# Redesigning an antibody against an addiction module antidote protein

Our target is an addiction module antidote protein from Gammaproteobacteria: MTDKLIPFDIVDYLDSEEAIAEYLSQVQAEGDPDELQRALIYVAKAREILRAKSERSSLDIKPAE

We start from this antibody Fv, with each chain numbered sequentially: VH: QVQLVQSGAEVKKPGASVKVSCKASGYSFKFNFINWMRQAPGQGLEWMGWIRPIARETKYADKFQGRVTFTLDTSISTAYMELSRLRSDDTAVYYCARSTITGSRPFRYWGQGTLVTVSS VL: DVVMTQSPLSLPVTLGQPASISCRSSQSLLYSDGNNYLHWYLQKPGQSPQLLIYKASRRFSGVPDRFSGSGSGTDFTLKISRVEAEDVGVYYCMQSLQEPYTFGQGTKLEIK

In silico complex, binder last:
């Protein structure tokens, strides 16, 4: 079975702002506008996941009295 | 300033193995594919497969499945290609090349090539 | 496997004249994103291949504007508007739509 151009699971590896910055720096260096637009979509998804994880983690932590 | 530097030429006998290195600099090693190609003397280019450092995932062209192994040493940003059970028709220049992880997959930067000669 | 067929295989050209190289694929290279995953490389004598054109028509950084790519689906063309001495070498098309990635046979461009 041949592979497809379906996006990789890259969003799963963009698990911090540092990873996102490293990824974006590389995509920008490639100089392809289509690739940059796609990468910005992935970064937006990754940031939503990061925000959701932070919010869930905060709800799981009981306040100290 | 992207650079791929390969190990030097090798002379091998039939039945042996060869391991070619490809050291990357000037970019994030983990966010790219490293592709391996070969070119027999006077012939065209042939894709052997890729390794995806971030997922530690490999794909081998069917022709080489079972004889080729791609590995990494991320501490020194180096990819390796090992080809076993060498035959005289494995004599070729072996190239590593970088492609993007976003699916565009042109080989933008190539190593200088490593000549592997298999002769008795 | 996607078979890539180039023509001509040998292309002698007079300096300053145009050149054209054809590449045909056995399957469409047009993806749902509207791009054709067809790329052109030049291998100058004694050198590694270098990227010229990607996604059928986009010039890679530093490639002179005398090089242009066109085509869609299964038929693609690389054109050089005015051949210069430094353009000598073997030109390859390659598809990256599906694995295994496959190259055309090469077109050797020579100055006659």
């Amino acid at each position: 079975m041949t592979d497809k151009l379906i996006p990789f699971d890259i969003v799963d590896y963009l698990d911090s702002e540092e990873a996102i910055a490293e990824y974006l720096s590389q995509v920008q260096a490639e100089g392809d506008p289509d690739e940059l637009q796609r990468a910005l979509i992935y970064v937006a998804k990754a940031r939503e996941i990061l925000r959701a994880k932070s919010e869930r983690s905060s709800l799981d932590i009981k306040p100290a009295e | 300033q992207v650079q791929l530097v390969q190990s030097g030429a090798e002379v091998k006998k039939p039945g042996a193995s060869v391991k070619v290195s490809c050291k990357a600099s000037g970019y994030s090693f983990k966010f790219n594919f490293i592709n391996w190609m070969r070119q027999a003397p006077g012939q065209g280019l042939e894709w052997m497969g890729w390794i995806r450092p971030i997922a530690r995932e490999t794909k081998y062209a069917d022709k080489f499945q079972g004889r080729v192994t791609f590995t990494l040493d991320t501490s020194i940003s180096t990819a390796y290609m090992e080809l076993s059970r060498l035959r005289s028709d494995d004599t070729a220049v072996y190239y590593c090349a970088r492609s993007t992880i976003t699916g565009s997959r042109p080989f933008r930067y190539w190593g200088q090539g490593t000549l592997v000669t298999v002769s008795s | 496997d996607v078979v890539m067929t180039q023509s001509p295989l040998s292309l002698p050209v007079t300096l300053g004249q145009p050149a054209s190289i054809s590449c045909r694929s056995s399957q469409s290279l047009l993806y749902s994103d509207g791009n054709n995953y067809l790329h052109w490389y030049l291998q100058k004598p004694g050198q590694s291949p270098q990227l010229l054109i990607y996604k059928a028509s986009r010039r890679f950084s530093g490639v002179p504007d005398r090089f242009s790519g066109s085509g869609s689906g299964t038929d693609f063309t690389l054109k050089i508007s005015r051949v210069e001495a430094e353009d000598v070498g073997v030109y390859y098309c390659m598809q990256s739509l599906q694995e295994p990635y496959t190259f055309g046979q090469g077109t050797k461009l020579e100055i006659k």

Every structure and every shift in binding here comes from prediction, and none from measurement.

## Mutant 1

We begin with heavy-chain F31Y + T102E, and the predicted effect is neutral. Tyrosine keeps the phenylalanine's contacts with target I10 and Y23 but loses L14 and E22. Glutamate at 102 gives up the threonine's hydrogen bond to target E35 and its contact with Y23, and only grazes F8 and Y42. The contacts don't explain why these losses cost so little. The starting design remains our template, the best design so far.

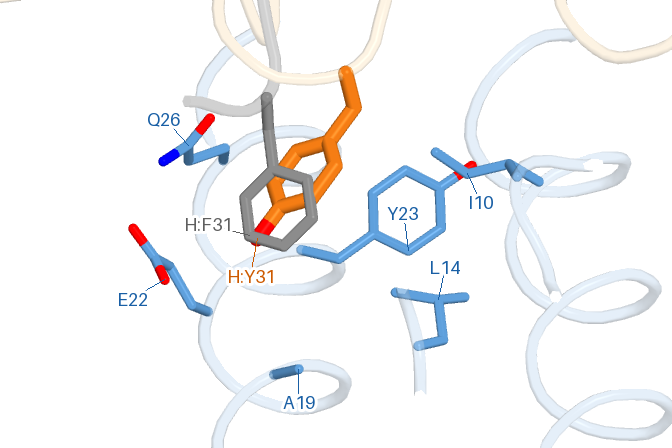
Heavy-chain F31Y beside target I10, L14, E22 and Y23, with the old side chain gray, the new one orange and target residues blue. These views use one predicted model apiece and draw its polar contacts as dashes; the text follows the consensus of the predictions, so the two can differ.

## Mutant 2

For heavy-chain W50K + R98Q, the predicted effect is also neutral. Neither residue at 50 holds a steady target contact. At 98, a salt bridge to target E30 gives way to a faint touch on Q26, while heavy-chain S104 gains a backbone hydrogen bond to target E35. That bridge seems dispensable. We keep the template.

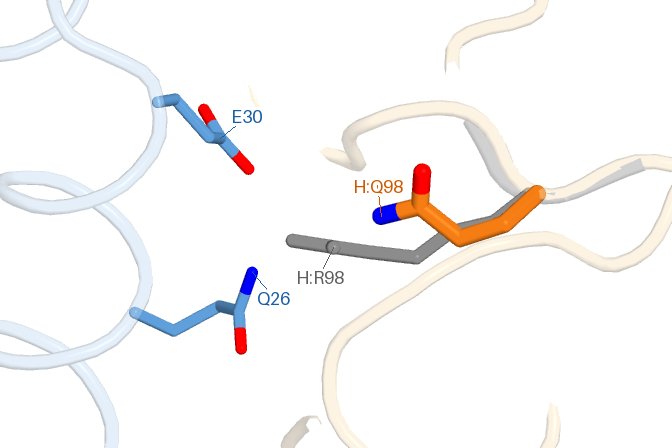
Heavy-chain R98Q with target Q26 and E30.

## Mutant 3

Now take heavy-chain K30R + light-chain N35K. The predicted effect is strongly positive. Lysine at 30 forms a salt bridge with target E22, whereas arginine, with its broad charged tip, reaches both E18 and E22. On the light chain, an asparagine that hardly meets target D34 becomes a lysine that lies against it and pairs with its charge.

Better pairing with these acidic helices is a plausible reason, though we can't divide the credit. Both changes enter the template.

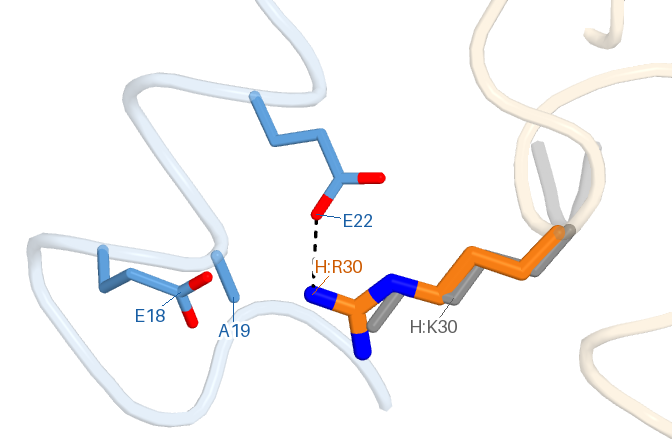
Heavy-chain K30R near target E18, A19 and E22.

## Mutant 4

Heavy-chain T102N + light-chain R58N has a neutral predicted effect. Where threonine rests against target Y23, asparagine hydrogen-bonds to it and to the backbone of E35. Meanwhile, light-chain position 58 loses its salt bridge to target D32. Gain and loss may cancel, and the template stands.

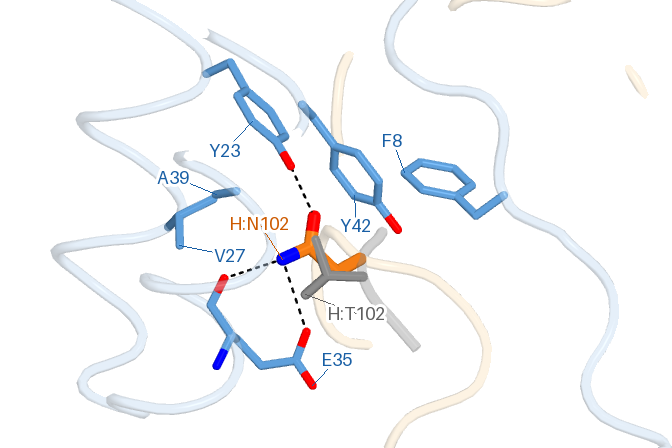
Heavy-chain T102N among target Y23, V27 and E35.

## Mutant 5

With heavy-chain R52V + I54V, the predicted effect is positive. Valine at 52 gives up the arginine's hydrogen bond to the backbone of target P7 but stays against F8. Valine at 54 touches target F8 and Y13, just as isoleucine does.

Notice the neighbors, though: heavy-chain F33 now meets target P7 and F8, and heavy-chain W50 reaches that proline too. Perhaps smaller side chains let this nonpolar loop settle against the antibody's aromatic rings. We carry both valines forward.

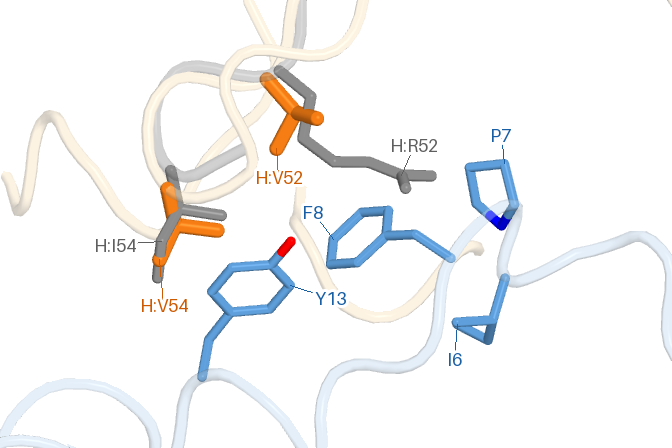
Heavy-chain R52V + I54V with target P7, F8 and Y13.

## Mutant 6

Next is heavy-chain R98K, whose predicted effect is positive. Arginine's salt bridge to target E30 disappears, and lysine makes no lasting target contact. Instead, heavy-chain T100 and T102 hydrogen-bond to E30, with T102 releasing target E35.

The benefit may come from this rearrangement of the loop's bonds. Simply removing the bridge seems insufficient, since R98Q, in a different setting, brings no gain. Lysine joins the template.

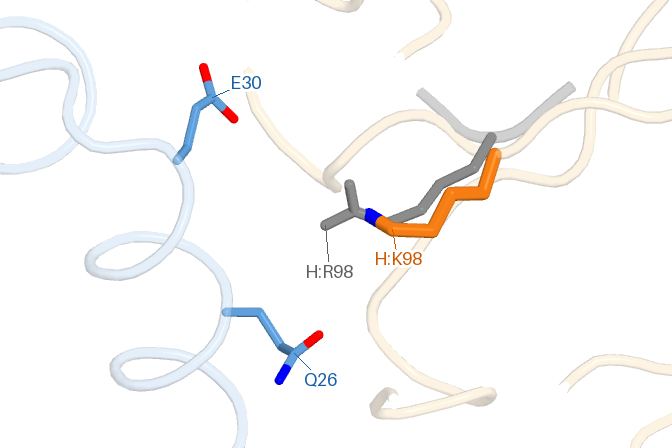
Heavy-chain R98K beside target Q26 and E30.

## Mutant 7

The predicted effect of heavy-chain G103N is neutral. Asparagine keeps glycine's backbone hydrogen bond to target E35, adds bonds to the backbone of D3 and L5, and leans on K4, L5 and R38. So a richer set of contacts need not improve predicted binding, and the contacts alone don't tell us why. Glycine stays.

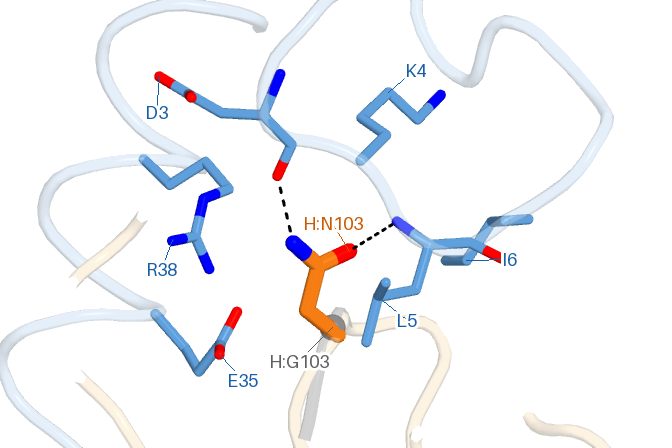
Heavy-chain G103N among target D3, K4, L5, E35 and R38.

## Mutant 8

Consider heavy-chain S28H + light-chain K35R: here the predicted effect is negative. Histidine retains serine's hydrogen bonds to target E22 and Q26 and adds one to S25, while arginine preserves the salt bridge to target D34.

Nearby, however, heavy-chain R30 loses its bridge to target E18, and heavy-chain F31 trades target A19 for Q26. The larger ring may shift its own loop, but either change could be responsible. We take neither.

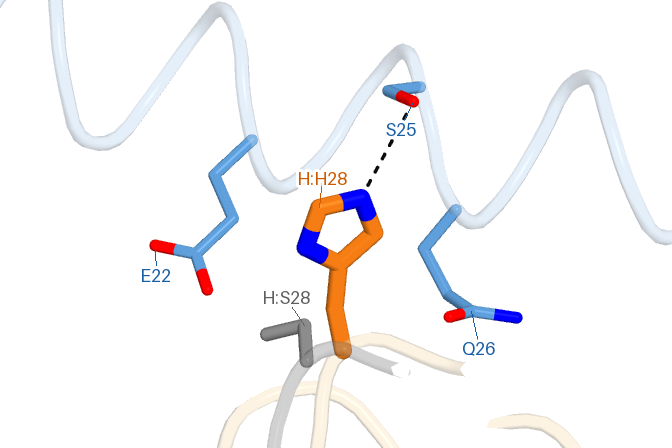
Heavy-chain S28H with target E22, S25 and Q26.

## Mutant 9

Heavy-chain R108G + light-chain K35Y comes out neutral in the prediction. Glycine removes the arginine's packing and salt bridge with target E30. Tyrosine replaces the lysine's bridge to target D34 with a hydrogen bond and close contact, so a polar partner may be enough for that aspartate. The template is unchanged.

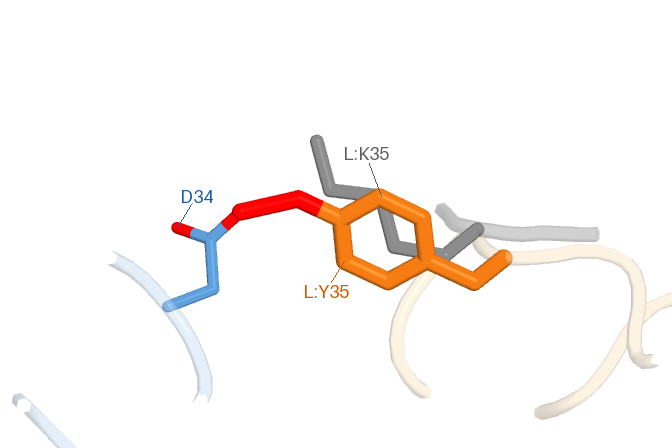
Light-chain K35Y beside target D34.

## Mutant 10

For heavy-chain T100A + R105G, we see a neutral predicted effect. Alanine still touches target E30, but has no hydroxyl to bond with it and loses Q26. Glycine drops the arginine's hydrogen bond to the backbone of target L5. New bonds from heavy-chain T102 to target E35 and from light-chain K35 to target D32 may compensate. Neither change is kept.

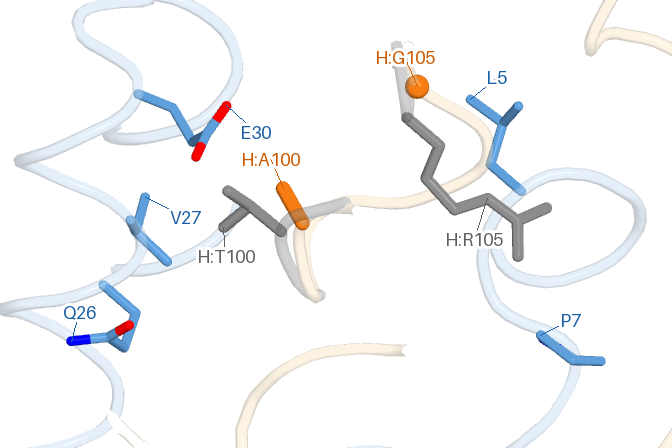
Heavy-chain T100A + R105G near target L5, Q26 and E30.

## Mutant 11

What about heavy-chain R108P? Its predicted effect is neutral. Proline only brushes target E30, so the salt bridge goes, while the backbone of heavy-chain I101 gains a hydrogen bond to target Y23. The loop apparently accommodates even this rigid residue. We stay with the template.

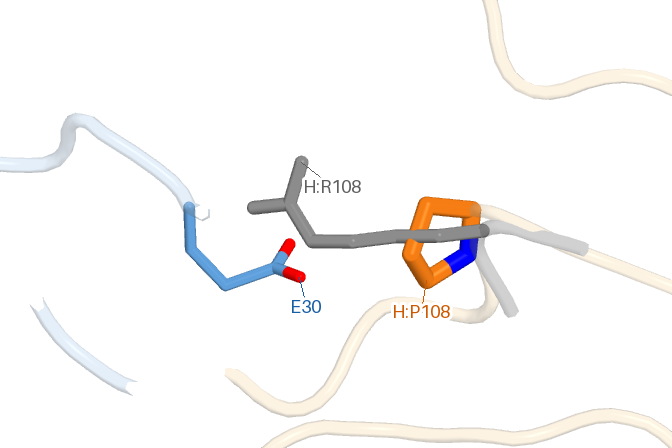
Heavy-chain R108P with target E30.

## Mutant 12

Heavy-chain R108G, this time alone, is neutral in its predicted effect. The position loses contact with target E30, although light-chain Y54 picks up a hydrogen bond to that residue's backbone. Together with the proline result, this suggests the arginine's salt bridge adds little overall. The template holds.

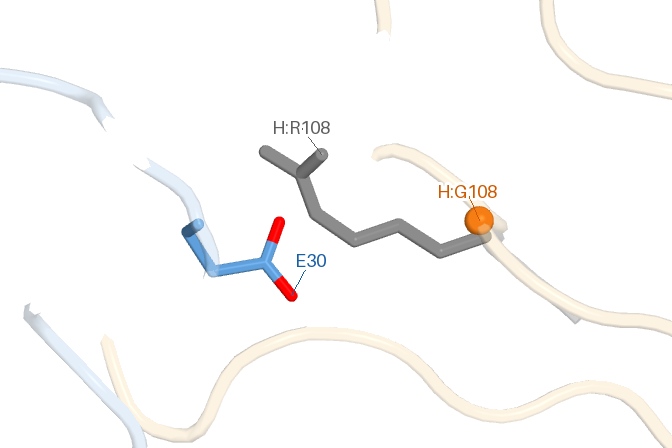
Heavy-chain R108G beside target E30.

## Mutant 13

Turning to heavy-chain T100G, we again get a neutral predicted effect. Threonine lies against target Q26 and E30 and hydrogen-bonds to E30, which glycine scarcely reaches. As with alanine, the side chain looks expendable, possibly because E30 has other partners. The template keeps its threonine.

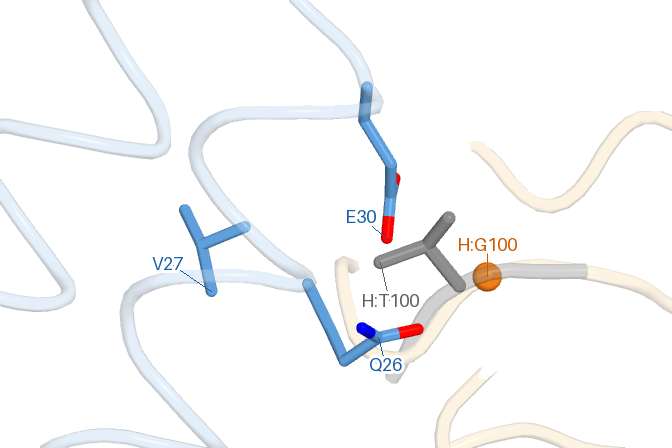
Heavy-chain T100G near target Q26, V27 and E30.

## Mutant 14

The predicted effect of heavy-chain F33Y + light-chain E99D is neutral. Phenylalanine sits against target P7 and F8, whereas the more polar tyrosine only skims them. Neither acid at light-chain 99 steadily engages the target. The looser ring contact appears tolerable, but nothing is carried forward.

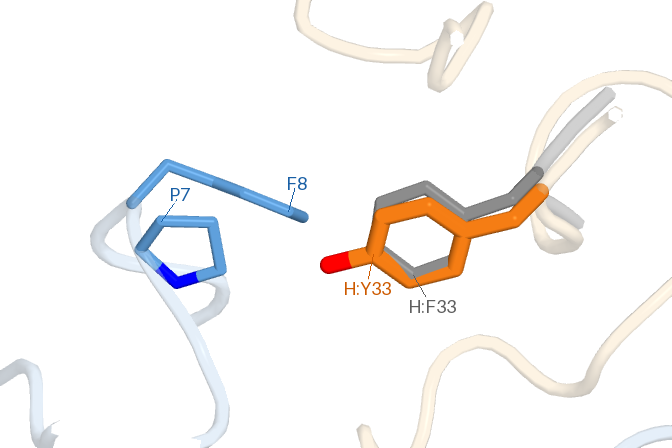
Heavy-chain F33Y with target P7 and F8.

## Mutant 15

Heavy-chain T102Y + R108Y has a negative predicted effect. Tyrosine at 102 still contacts target V27, E30 and E35, but the threonine's hydrogen bond to E30 is gone, as is the one from heavy-chain T100. Tyrosine at 108 also gives up the salt bridge to E30.

Since 108 tolerates glycine and proline, we might suspect the bulk at 102, or the combined loss of partners for E30. This pair can't separate those ideas, and we leave it behind.

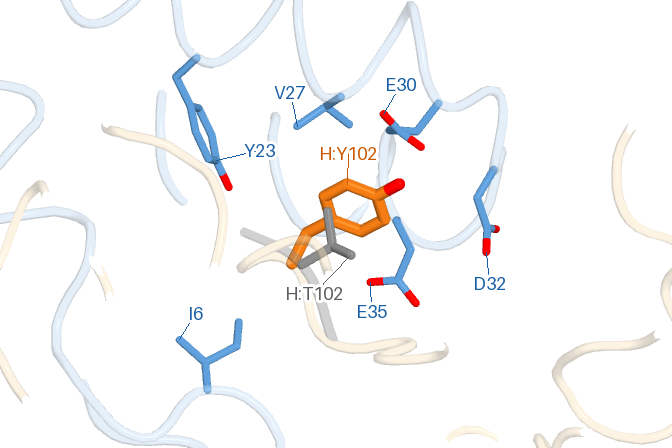
Heavy-chain T102Y among target V27, E30 and E35.

## Mutant 16

With heavy-chain I101V + T102W, the predicted effect is negative. Isoleucine spans target F8, I10 and Y23, while the shorter valine reaches only F8. Tryptophan stays against target V27 and E35 but loses the threonine's hold on E30, hydrogen bond included. Thinner hydrophobic packing, an oversized ring or both could explain the result. We retain the template.

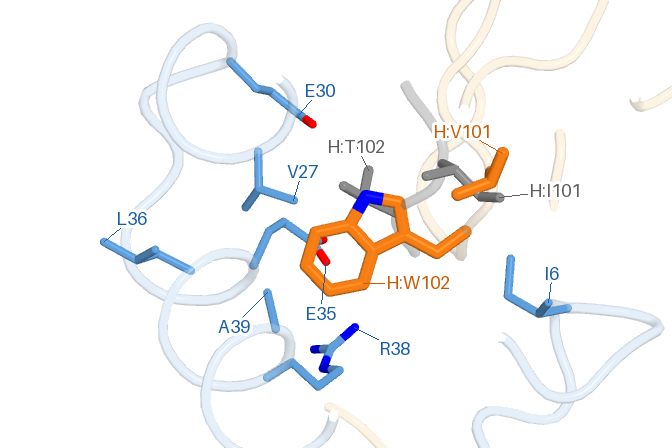
Heavy-chain I101V + T102W near target V27, E30 and E35.

## Mutant 17

For heavy-chain R30E + R108Q, the predicted effect is neutral. Glutamate at 30 loses the salt bridges to target E18 and E22, and glutamine at 108 loses the one to E30. Light-chain R58 gains contacts with target G31 and D32, but these hardly explain why a charge reversal is tolerated. So we should be wary of crediting R30 for the gain in mutant 3. The template stays.

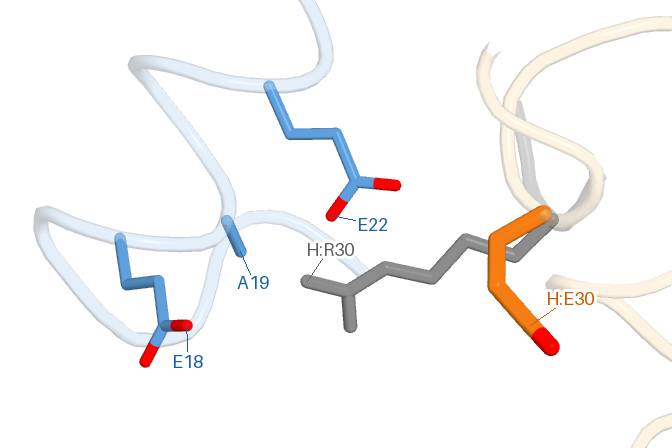
Heavy-chain R30E with target E18, A19 and E22.

## What this target wants

Our best design comes from mutant 6 and carries heavy-chain K30R + R52V + I54V + R98K with light-chain N35K. Against the start, the predicted effect is strongly positive, and the interface is modelled with confidence.

Here is its sequence: VH: QVQLVQSGAEVKKPGASVKVSCKASGYSFRFNFINWMRQAPGQGLEWMGWIVPVARETKYADKFQGRVTFTLDTSISTAYMELSRLRSDDTAVYYCAKSTITGSRPFRYWGQGTLVTVSS VL: DVVMTQSPLSLPVTLGQPASISCRSSQSLLYSDGKNYLHWYLQKPGQSPQLLIYKASRRFSGVPDRFSGSGSGTDFTLKISRVEAEDVGVYYCMQSLQEPYTFGQGTKLEIK

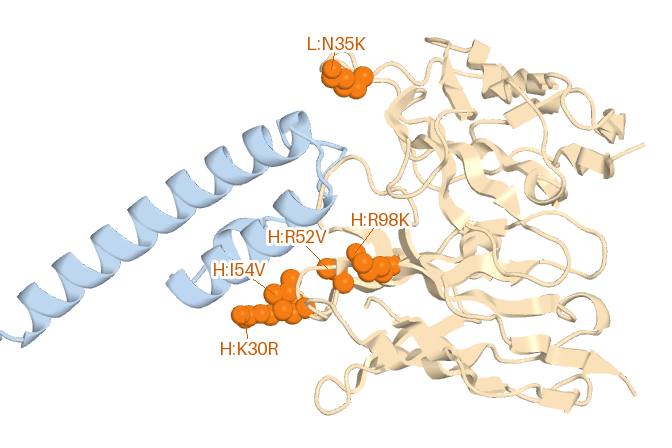
The final complex, with the target pale blue, the antibody pale orange and side chains that differ from the start as orange spheres.

The predictions favor a hydrophobic center. Heavy-chain F31 and I101 cover target I10 and Y23, and the aromatic heavy-chain F33 and W50 meet the target's P7–F8 loop. Beside them, compact valines at heavy-chain 52 and 54 are favored as a pair, facing target F8 and Y13.

Around that center, they favor basic or hydrogen-bonding partners for the target's acids. Light-chain K35, K55 and R58 face target D32, D34 and E35, and heavy-chain R30 faces target E18 and E22, though several individual bridges appear dispensable. Near target E30, they prefer lysine to arginine at heavy-chain 98 and suit a small polar residue at 102, while 100 and 108 are permissive.

They argue against large aromatics at heavy-chain 102, a shorter side chain at 101, and heavy-chain S28H + light-chain K35R, although each warning rests on paired changes. And they suggest judging a change by its neighbors too, because a residue can lose its own contact while predicted binding improves.